The target was DNA-directed RNA polymerase subunit Rpo4 from the TACK group.

Target sequence: MPKKIVECKEATISAVKEFLEKLKESVELSPMQRVTLDYASKLAKLPSEKAEALVSKLVEEFKLSRFTAVQIANILPQTIEELRTLLVVEGRIFLTSELEKMLSIIKEFSE

Starting antibody Fv, numbered sequentially along each chain: VH: QVQLVQSGAEVKKPGASVKVSCKASGYTYTFLAIHWVRQAPGQGLEWMGRIKFDNGDTKYAPRLQDRVTMTRDTSTSTVYMELSSLRSEDTAVYYCARRGLDLRIYWGQGTTVTVSS VL: DVVMTQSPLSLPVTLGQPASISCKSSQSYLYSDGLAYLNWFQQRPGQSPRRLIYWTKFRVSGVPDRFSGSGSGTDFTLKISRVEAEDVGVYYCMQSIQGLYTFGQGTRLEIK

Predicted structure:
């Protein structure tokens, strides 16, 4: 019987990287897992703990969906324009002051 | 949650070195950066430098870069600040500090270093 | 090296009145979004410093809304709309430029 999915949550690229790195210590990775680890290693920008802390802060502070917060943590937008692009799926208007605060938080977690 | 606990007060002679420790207790992050800031009696704050806990990368204030060295021990969650060629002007309270995830700054209790002959 | 100059260095204020502290940087440095990494700290007597404002104008959680920050380029201001007795202490601006941090010399706020 196939495995039963109990819960599915968006993961940061760095969480995938660190999971596969740890798994590799105990088992030989499948070909697809090796490709995934290579991709994640090239694209991860923050350590997984820091990326997840940023996700939680964005969800709590701005009531973002986890999907959008994870995308922000993966991409680390540097401008208001990049940030607006990632926020389109939220389906609401953000004031320029809110976007500035959001970018300031992103930069605090990037330091 | 996270507390920064520093080593005890030091009395040193001019020309000596001092090494102050700062241990992070509680939940420890591998990406933790620790800053060092000092305050001479009755004076303002002076940033000395910082060390990134995960890779040991350092940046030092230009005025102190020839005399300050920061190191870390990941196994004990501890960072060290060493200041060499001490002068009377180095008499100060030395603080370690880090940013919390709430964007507050959390400070160690301070370590008094007295440089006198 | 960056020099941060605060004025006034001593600021006696009557309870309930506004206070304004100026901080001027010797260098202008703006990140890609046009914001300066300028912080304000408060140090009450006998205590370690407390972060009040980050990125020029945003209050840290738990900081009363009577504190506000503003400014751009090289000129920054901390305002307290109504000074309370608990606001006595020394206020520092601090700027980070390319990972190097510089404090202003401090402004001592006192109640008249």
């Amino acid at each position: 019987m196939p495995k039963k999915i109990v819960e599915c949550k968006e993961a940061t690229i760095s969480a995938v990287k660190e999971f596969l790195e740890k798994l590799k210590e105990s088992v030989e990775l499948s070909p697809m897992q090796r490709v995934t680890l290579d991709y994640a290693s090239k694209l991860a920008k923050l350590p997984s703990e820091k990326a997840e802390a940023l996700v939680s802060k964005l969800v709590e502070e701005f009531k973002l969906s986890r999907f959008t917060a994870v995308q922000i943590a993966n991409i680390l937008p540097q401008t208001i324009e990049e940030l607006r692009t990632l926020l389109v799926v939220e389906g609401r208007i953000f004031l320029t002051s809110e976007l500035e605060k959001m970018l300031s938080i992103i930069k605090e977690f990037s330091e | 949650q996270v507390q920064l606990v520093q080593s005890g007060a030091e009395v040193k002679k001019p020309g000596a070195s001092v090494k102050v420790s700062c241990k992070a207790s509680g939940y420890t992050y591998t990406f933790l950066a620790i800053h060092w800031v000092r305050q001479a009696p009755g004076q303002g704050l002076e940033w000395m430098g910082r060390i990134k806990f995960d890779n040991g990368d350092t940046k030092y204030a230009p005025r102190l870069q020839d005399r300050v060295t920061m190191t870390r021990d990941t196994s004990t969650s501890t960072v060290y600040m060493e200041l060499s060629s001490l002068r009377s002007e180095d008499t100060a309270v030395y603080y370690c500090a880090r940013r919390g995830l709430d964007l507050r700054i959390y400070w160690g209790q301070g370590t008094t270093v007295t440089v006198s002959s | 090296d960056v020099v941060m100059t605060q004025s006034p260095l001593s600021l006696p204020v009557t309870l309930g009145q506004p206070a304004s502290i100026s901080c001027k940087s010797s260098q202008s440095y703006l990140y890609s979004d046009g914001l300066a990494y300028l912080n304000w700290f408060q140090q009450r007597p006998g205590q370690s410093p407390r972060r009040l404002i980050y990125w020029t104008k945003f209050r840290v959680s738990g900081v009363p809304d009577r504190f506000s920050g503003s400014g751009s380029g090289t000129d920054f201001t901390l305002k307290i709309s109504r000074v309370e007795a608990e606001d006595v202490g020394v206020y520092y601006c601090m700027q980070s430029i390319q990972g190097l941090y510089t404090f202003g010399q401090g402004t001592r706020l006192e109640i008249k």

The structures and binding outcomes described here were all predicted by computation, and none was measured.

## Mutant 1: heavy Phe31

Changing heavy phenylalanine 31 to tryptophan left predicted binding about the same. Both rings, in the first heavy-chain loop, rested against target Pro47, Glu49 and Lys50. The larger one found no new partner, and the starting design remained the template, the best design so far.

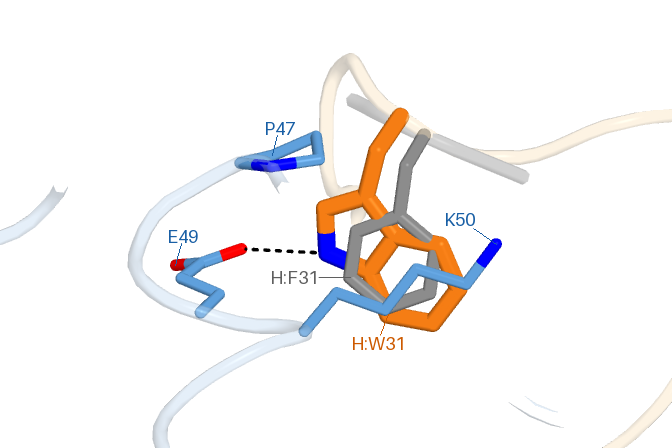
Heavy phenylalanine 31 (gray) to tryptophan (orange), with target Pro47, Glu49 and Lys50 (blue). These views use one predicted model apiece and draw its polar contacts as dashes; the discussion ignores those that don't recur across predictions.

## Mutant 2: heavy Arg99

The swap of heavy arginine 99 to asparagine scored below the template. From the third heavy-chain loop, arginine had formed a salt bridge with target Glu108 and a hydrogen bond to its backbone, despite the nearby positive charge of target Lys50. The mutant could not be placed reliably on the target. A short, neutral amide probably could not replace those bonds in this template.

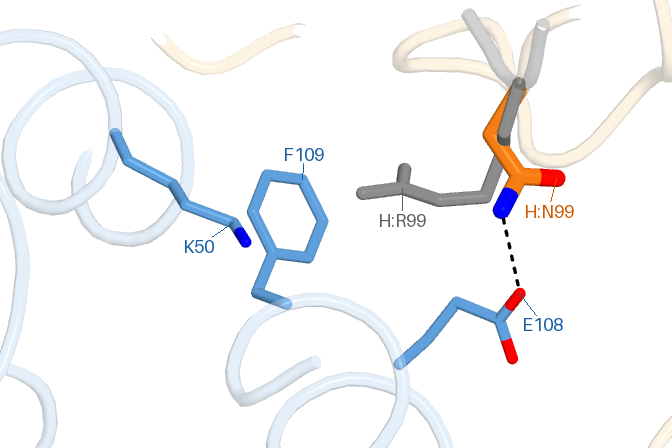
Heavy arginine 99 to asparagine, with target Lys50, Glu108 and Phe109.

## Mutant 3: heavy Tyr29

Heavy tyrosine 29 to leucine scored level with the template and was not kept. Leucine did not maintain the ring's contact with target Glu49, and heavy Tyr27 lost its hydrogen bond to that residue. New contacts, of heavy Leu101 with target Phe109 and light Tyr31 with target Lys107, may have compensated.

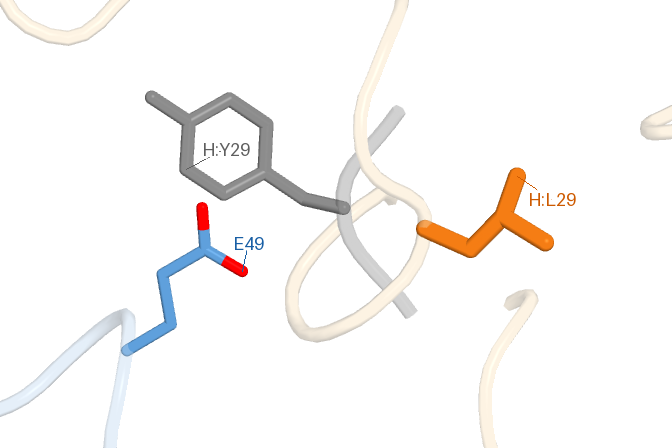
Heavy tyrosine 29 to leucine, with target Glu49.

## Mutant 4: light Asp33

Light aspartate 33 to glutamate was predicted to improve binding. In the first light-chain loop, aspartate had lain against target Leu103, whereas glutamate met target Ile80. Since the charge was unchanged, the extra methylene may have allowed a better fit. Light Glu33 entered the template.

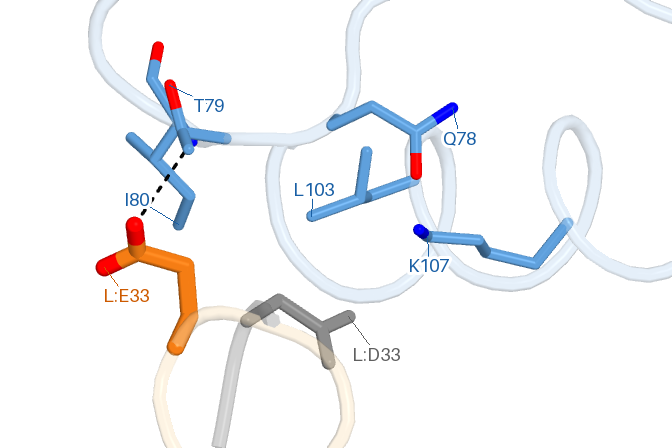
Light aspartate 33 to glutamate, with target residues including Ile80 and Leu103.

## Mutant 5: heavy Phe31

On the new template, heavy phenylalanine 31 to tryptophan made no appreciable difference to predicted binding. The ring kept its contact with target Pro47 and traded target Glu49 for Lys50, while light Glu33 picked up target Thr79. Either aromatic seemed adequate, and phenylalanine stayed.

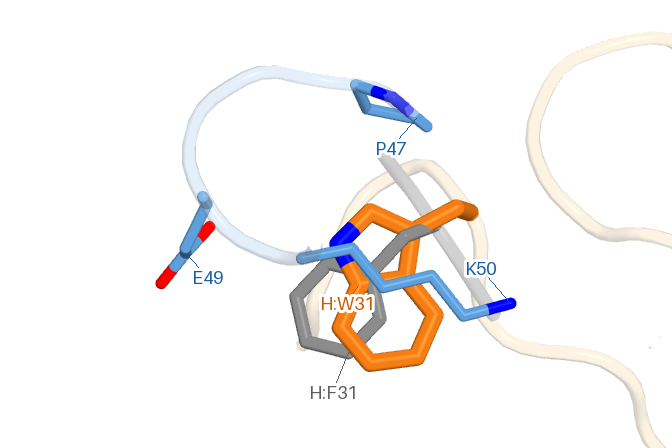
Heavy phenylalanine 31 to tryptophan, with target Pro47, Glu49 and Lys50.

## Mutant 6: heavy Leu103

The mutant carrying heavy leucine 103 to glycine scored far below the template. Leucine, in the third heavy-chain loop, had pressed against target Glu108, and without it no dependable binding arrangement emerged. Glycine removes the side chain and loosens the backbone, either of which could have unsettled the loop.

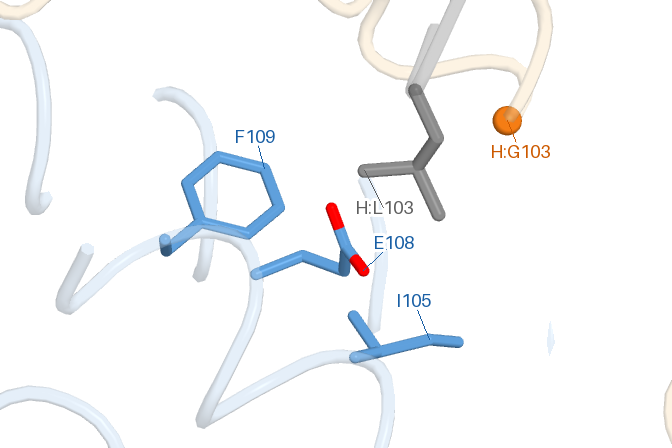
Heavy leucine 103 to glycine, with target Ile105, Glu108 and Phe109.

## Mutant 7: heavy Arg99

With light Glu33 present, heavy arginine 99 to asparagine scored about even with the template. Asparagine only grazed target Glu108, giving up the salt bridge and backbone hydrogen bond. The contacts did not explain why the swap was tolerated here but not in the starting design. Arginine was retained.

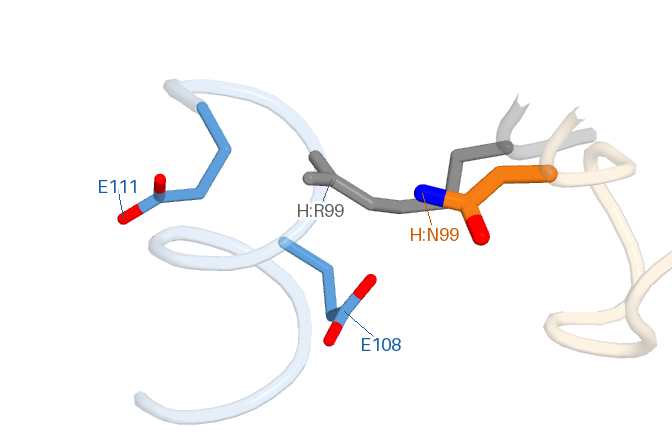
Heavy arginine 99 to asparagine, with target Glu108 and Glu111.

## Mutant 8: heavy Leu103

Heavy leucine 103 to arginine was predicted to impair binding severely. Leucine's contact with target Glu108 gave way to an uncertain complex, although arginine might in principle have paired with that glutamate. Together with the glycine result, this suggested a need for a moderately sized hydrophobic side chain.

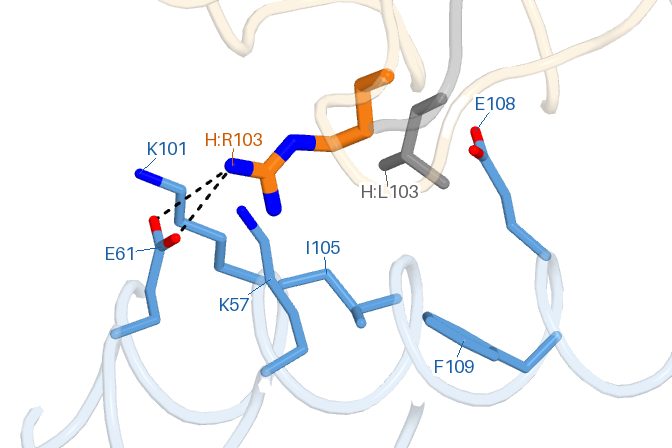
Heavy leucine 103 to arginine, with target residues including Lys57, Ile105, Glu108 and Phe109.

## Mutant 9: light Phe58

Swapping light phenylalanine 58 to aspartate put the mutant's score far below the template's. The ring, in the second light-chain loop, had covered Glu100, Lys101 and Ser104 on a target helix, whereas the mutant's position on the target was unresolved. Aspartate probably sacrificed that broad contact while bringing negative charge near target Glu100.

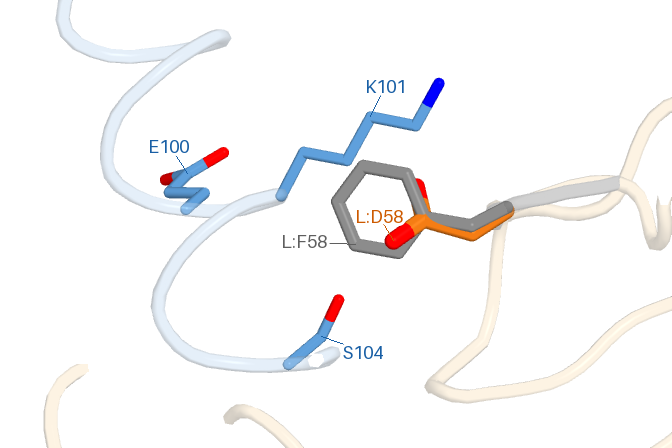
Light phenylalanine 58 to aspartate, laid onto the template's pose, with target Glu100, Lys101 and Ser104.

## Mutant 10: heavy Thr28

Predicted binding was essentially unchanged by heavy threonine 28 to arginine. Both side chains merely brushed target Glu49, so the added charge formed no salt bridge. Light Glu33 gained a contact with target Thr79, without evident benefit, and the template stood.

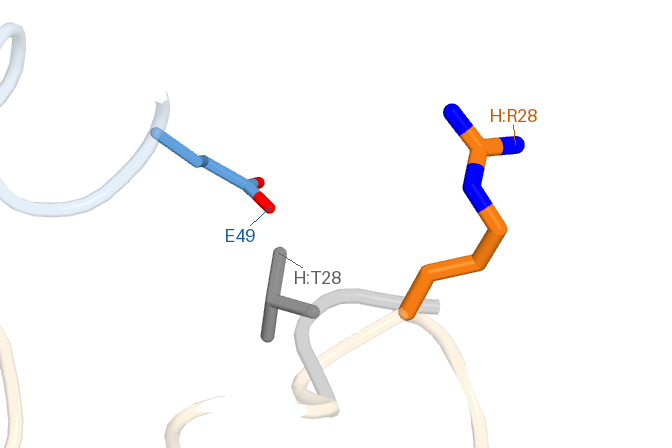
Heavy threonine 28 to arginine, with target Glu49.

## Mutant 11: heavy Tyr27

Heavy tyrosine 27 to arginine scored on a par with the template and was not adopted. Tyrosine made only marginal contact with target Glu49 in this template, while arginine formed a salt bridge to it. The cost of taking water away from both charges may have offset their attraction.

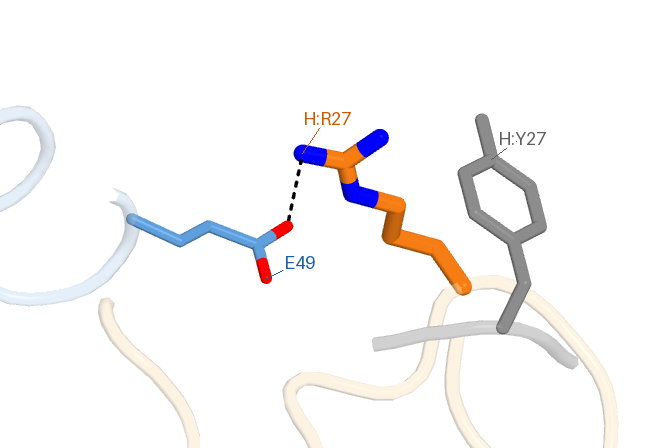
Heavy tyrosine 27 to arginine, with target Glu49 and the old binder laid onto the new pose.

## Mutant 12: light Ser32

Light serine 32 to threonine was predicted neither to improve nor to impair binding. Threonine preserved the hydrogen bond to the backbone of target Gln78 and added one to target Lys107, while light Glu33 gained contacts with target Thr79 and Leu103. Either small hydroxyl residue apparently sufficed, and serine stayed.

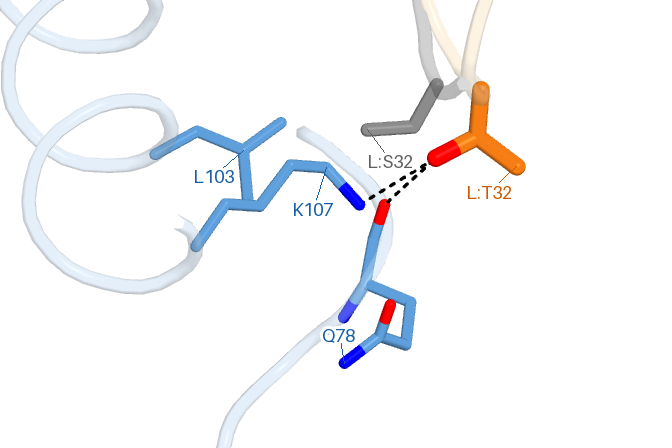
Light serine 32 to threonine, with target Gln78, Leu103 and Lys107.

## Mutant 13: light Tyr37

The swap of light tyrosine 37 to aspartate scored above the template and was carried forward. In the first light-chain loop, a hydrogen bond to target Glu108 was replaced by a negative charge close to that glutamate, normally an unfavorable exchange. Light Leu35 gained a contact with target Glu100, so the loop may have settled differently, but the contacts did not clearly explain the gain.

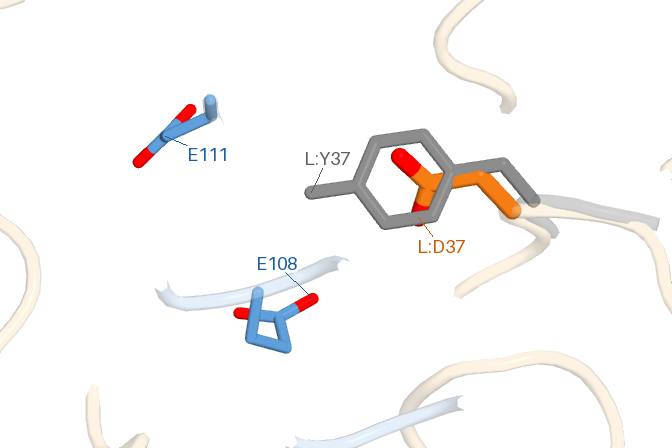
Light tyrosine 37 to aspartate, with target Glu108 and Glu111.

## Mutant 14: heavy Arg99

Heavy arginine 99 to threonine was predicted to impair binding. In this template, arginine formed salt bridges with target Glu108 and Glu111 and a hydrogen bond to the Glu108 backbone, whereas threonine scarcely reached Glu108. Length and positive charge probably helped here, although the one tolerated asparagine swap suggested that their value depended on the surrounding sequence.

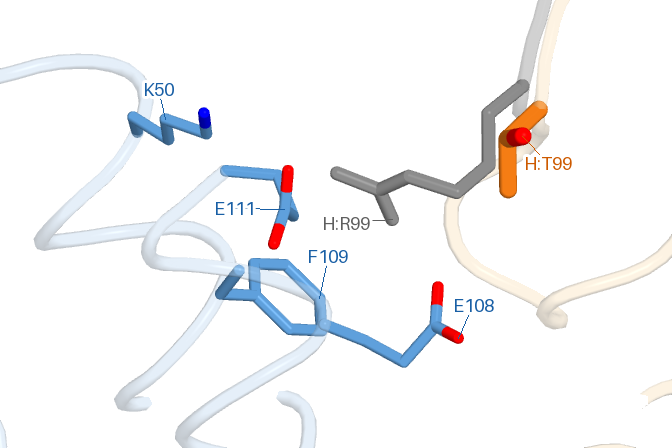
Heavy arginine 99 to threonine, with target Lys50, Glu108, Phe109 and Glu111.

## Mutant 15: light Phe58

Repeated with light Asp37 in place, light phenylalanine 58 to aspartate scored far below the template. The ring had still lain across target Glu100, Lys101 and Ser104, and its removal again left no trustworthy model of the complex. Matching results on two templates pointed to this position as an anchor.

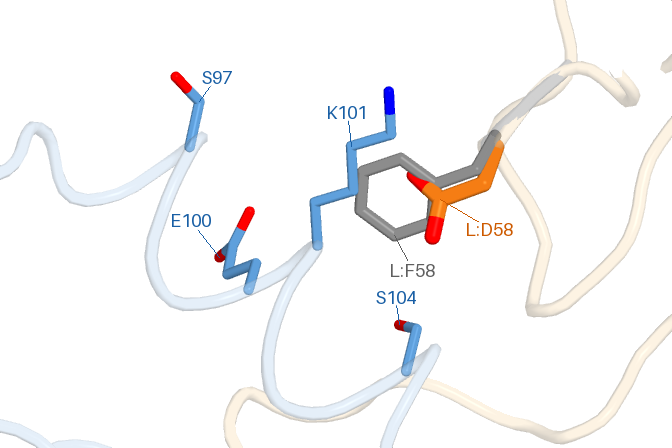
Light phenylalanine 58 to aspartate, laid onto the template's pose, with target Ser97, Glu100, Lys101 and Ser104.

## Mutant 16: light Glu33

Changing light glutamate 33 to tryptophan was predicted to improve binding, and the mutant became the template. Glutamate had touched target Ile80. Tryptophan kept that contact, extended across target Glu100, Leu103, Ser104 and Lys107, and hydrogen-bonded to Ser104. Its broad indole ring probably suited this partly hydrophobic surface well enough to outweigh the lost contact between light Leu35 and target Glu100.

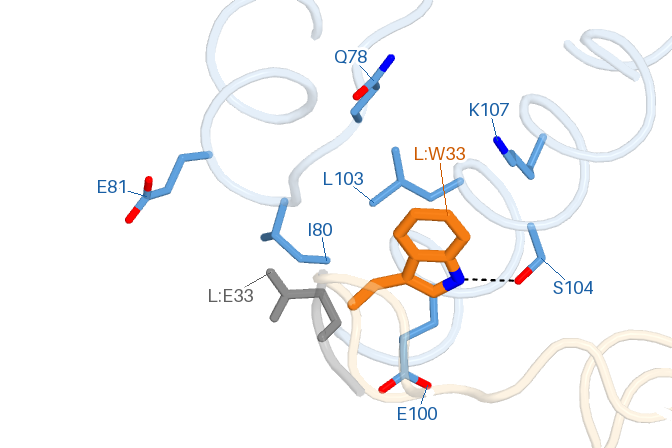
Light glutamate 33 to tryptophan, with target residues including Ile80, Glu100, Leu103, Ser104 and Lys107.

## Final design and target preferences

Mutant 16 was the best design overall and scored far above the start, with a confidently predicted interface. Its net swaps were light aspartate 33 to tryptophan, by way of glutamate, and light tyrosine 37 to aspartate.

Final sequence: VH: QVQLVQSGAEVKKPGASVKVSCKASGYTYTFLAIHWVRQAPGQGLEWMGRIKFDNGDTKYAPRLQDRVTMTRDTSTSTVYMELSSLRSEDTAVYYCARRGLDLRIYWGQGTTVTVSS VL: DVVMTQSPLSLPVTLGQPASISCKSSQSYLYSWGLADLNWFQQRPGQSPRRLIYWTKFRVSGVPDRFSGSGSGTDFTLKISRVEAEDVGVYYCMQSIQGLYTFGQGTRLEIK

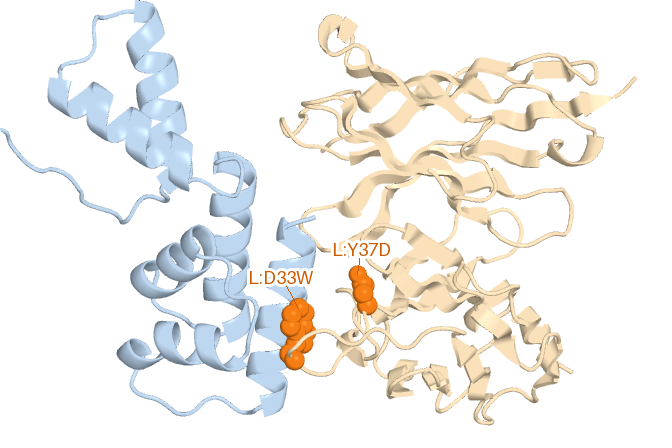
The final complex, with the target pale blue, the binder pale orange, and the changed side chains, light Trp33 and Asp37, as orange spheres.

The predictions favored aromatic coverage of the target helix spanning Glu100 to Phe109, with phenylalanine at light 58 and tryptophan at light 33, which also reached target Ile80. They favored hydrophobic leucine at heavy 103, finally lying against target Lys57, Glu108 and Phe109, and, in two of three templates, long, positive arginine at heavy 99 opposite target Glu108. Aspartate was preferred to tyrosine at light 37 despite neighboring target acids, for unclear reasons. Light Trp55 also lay on the helix, and light Arg51 and Lys57 paired with target Glu108 and Glu100, respectively, though none of these was varied.

The predictions argued most strongly against aspartate at light 58 and glycine or arginine at heavy 103, and less consistently against short, neutral residues at heavy 99. They were indifferent to the swaps tried at heavy 27, 28, 29 and 31, around target Glu49, and at light 32, even when a salt bridge or hydrogen bond was added.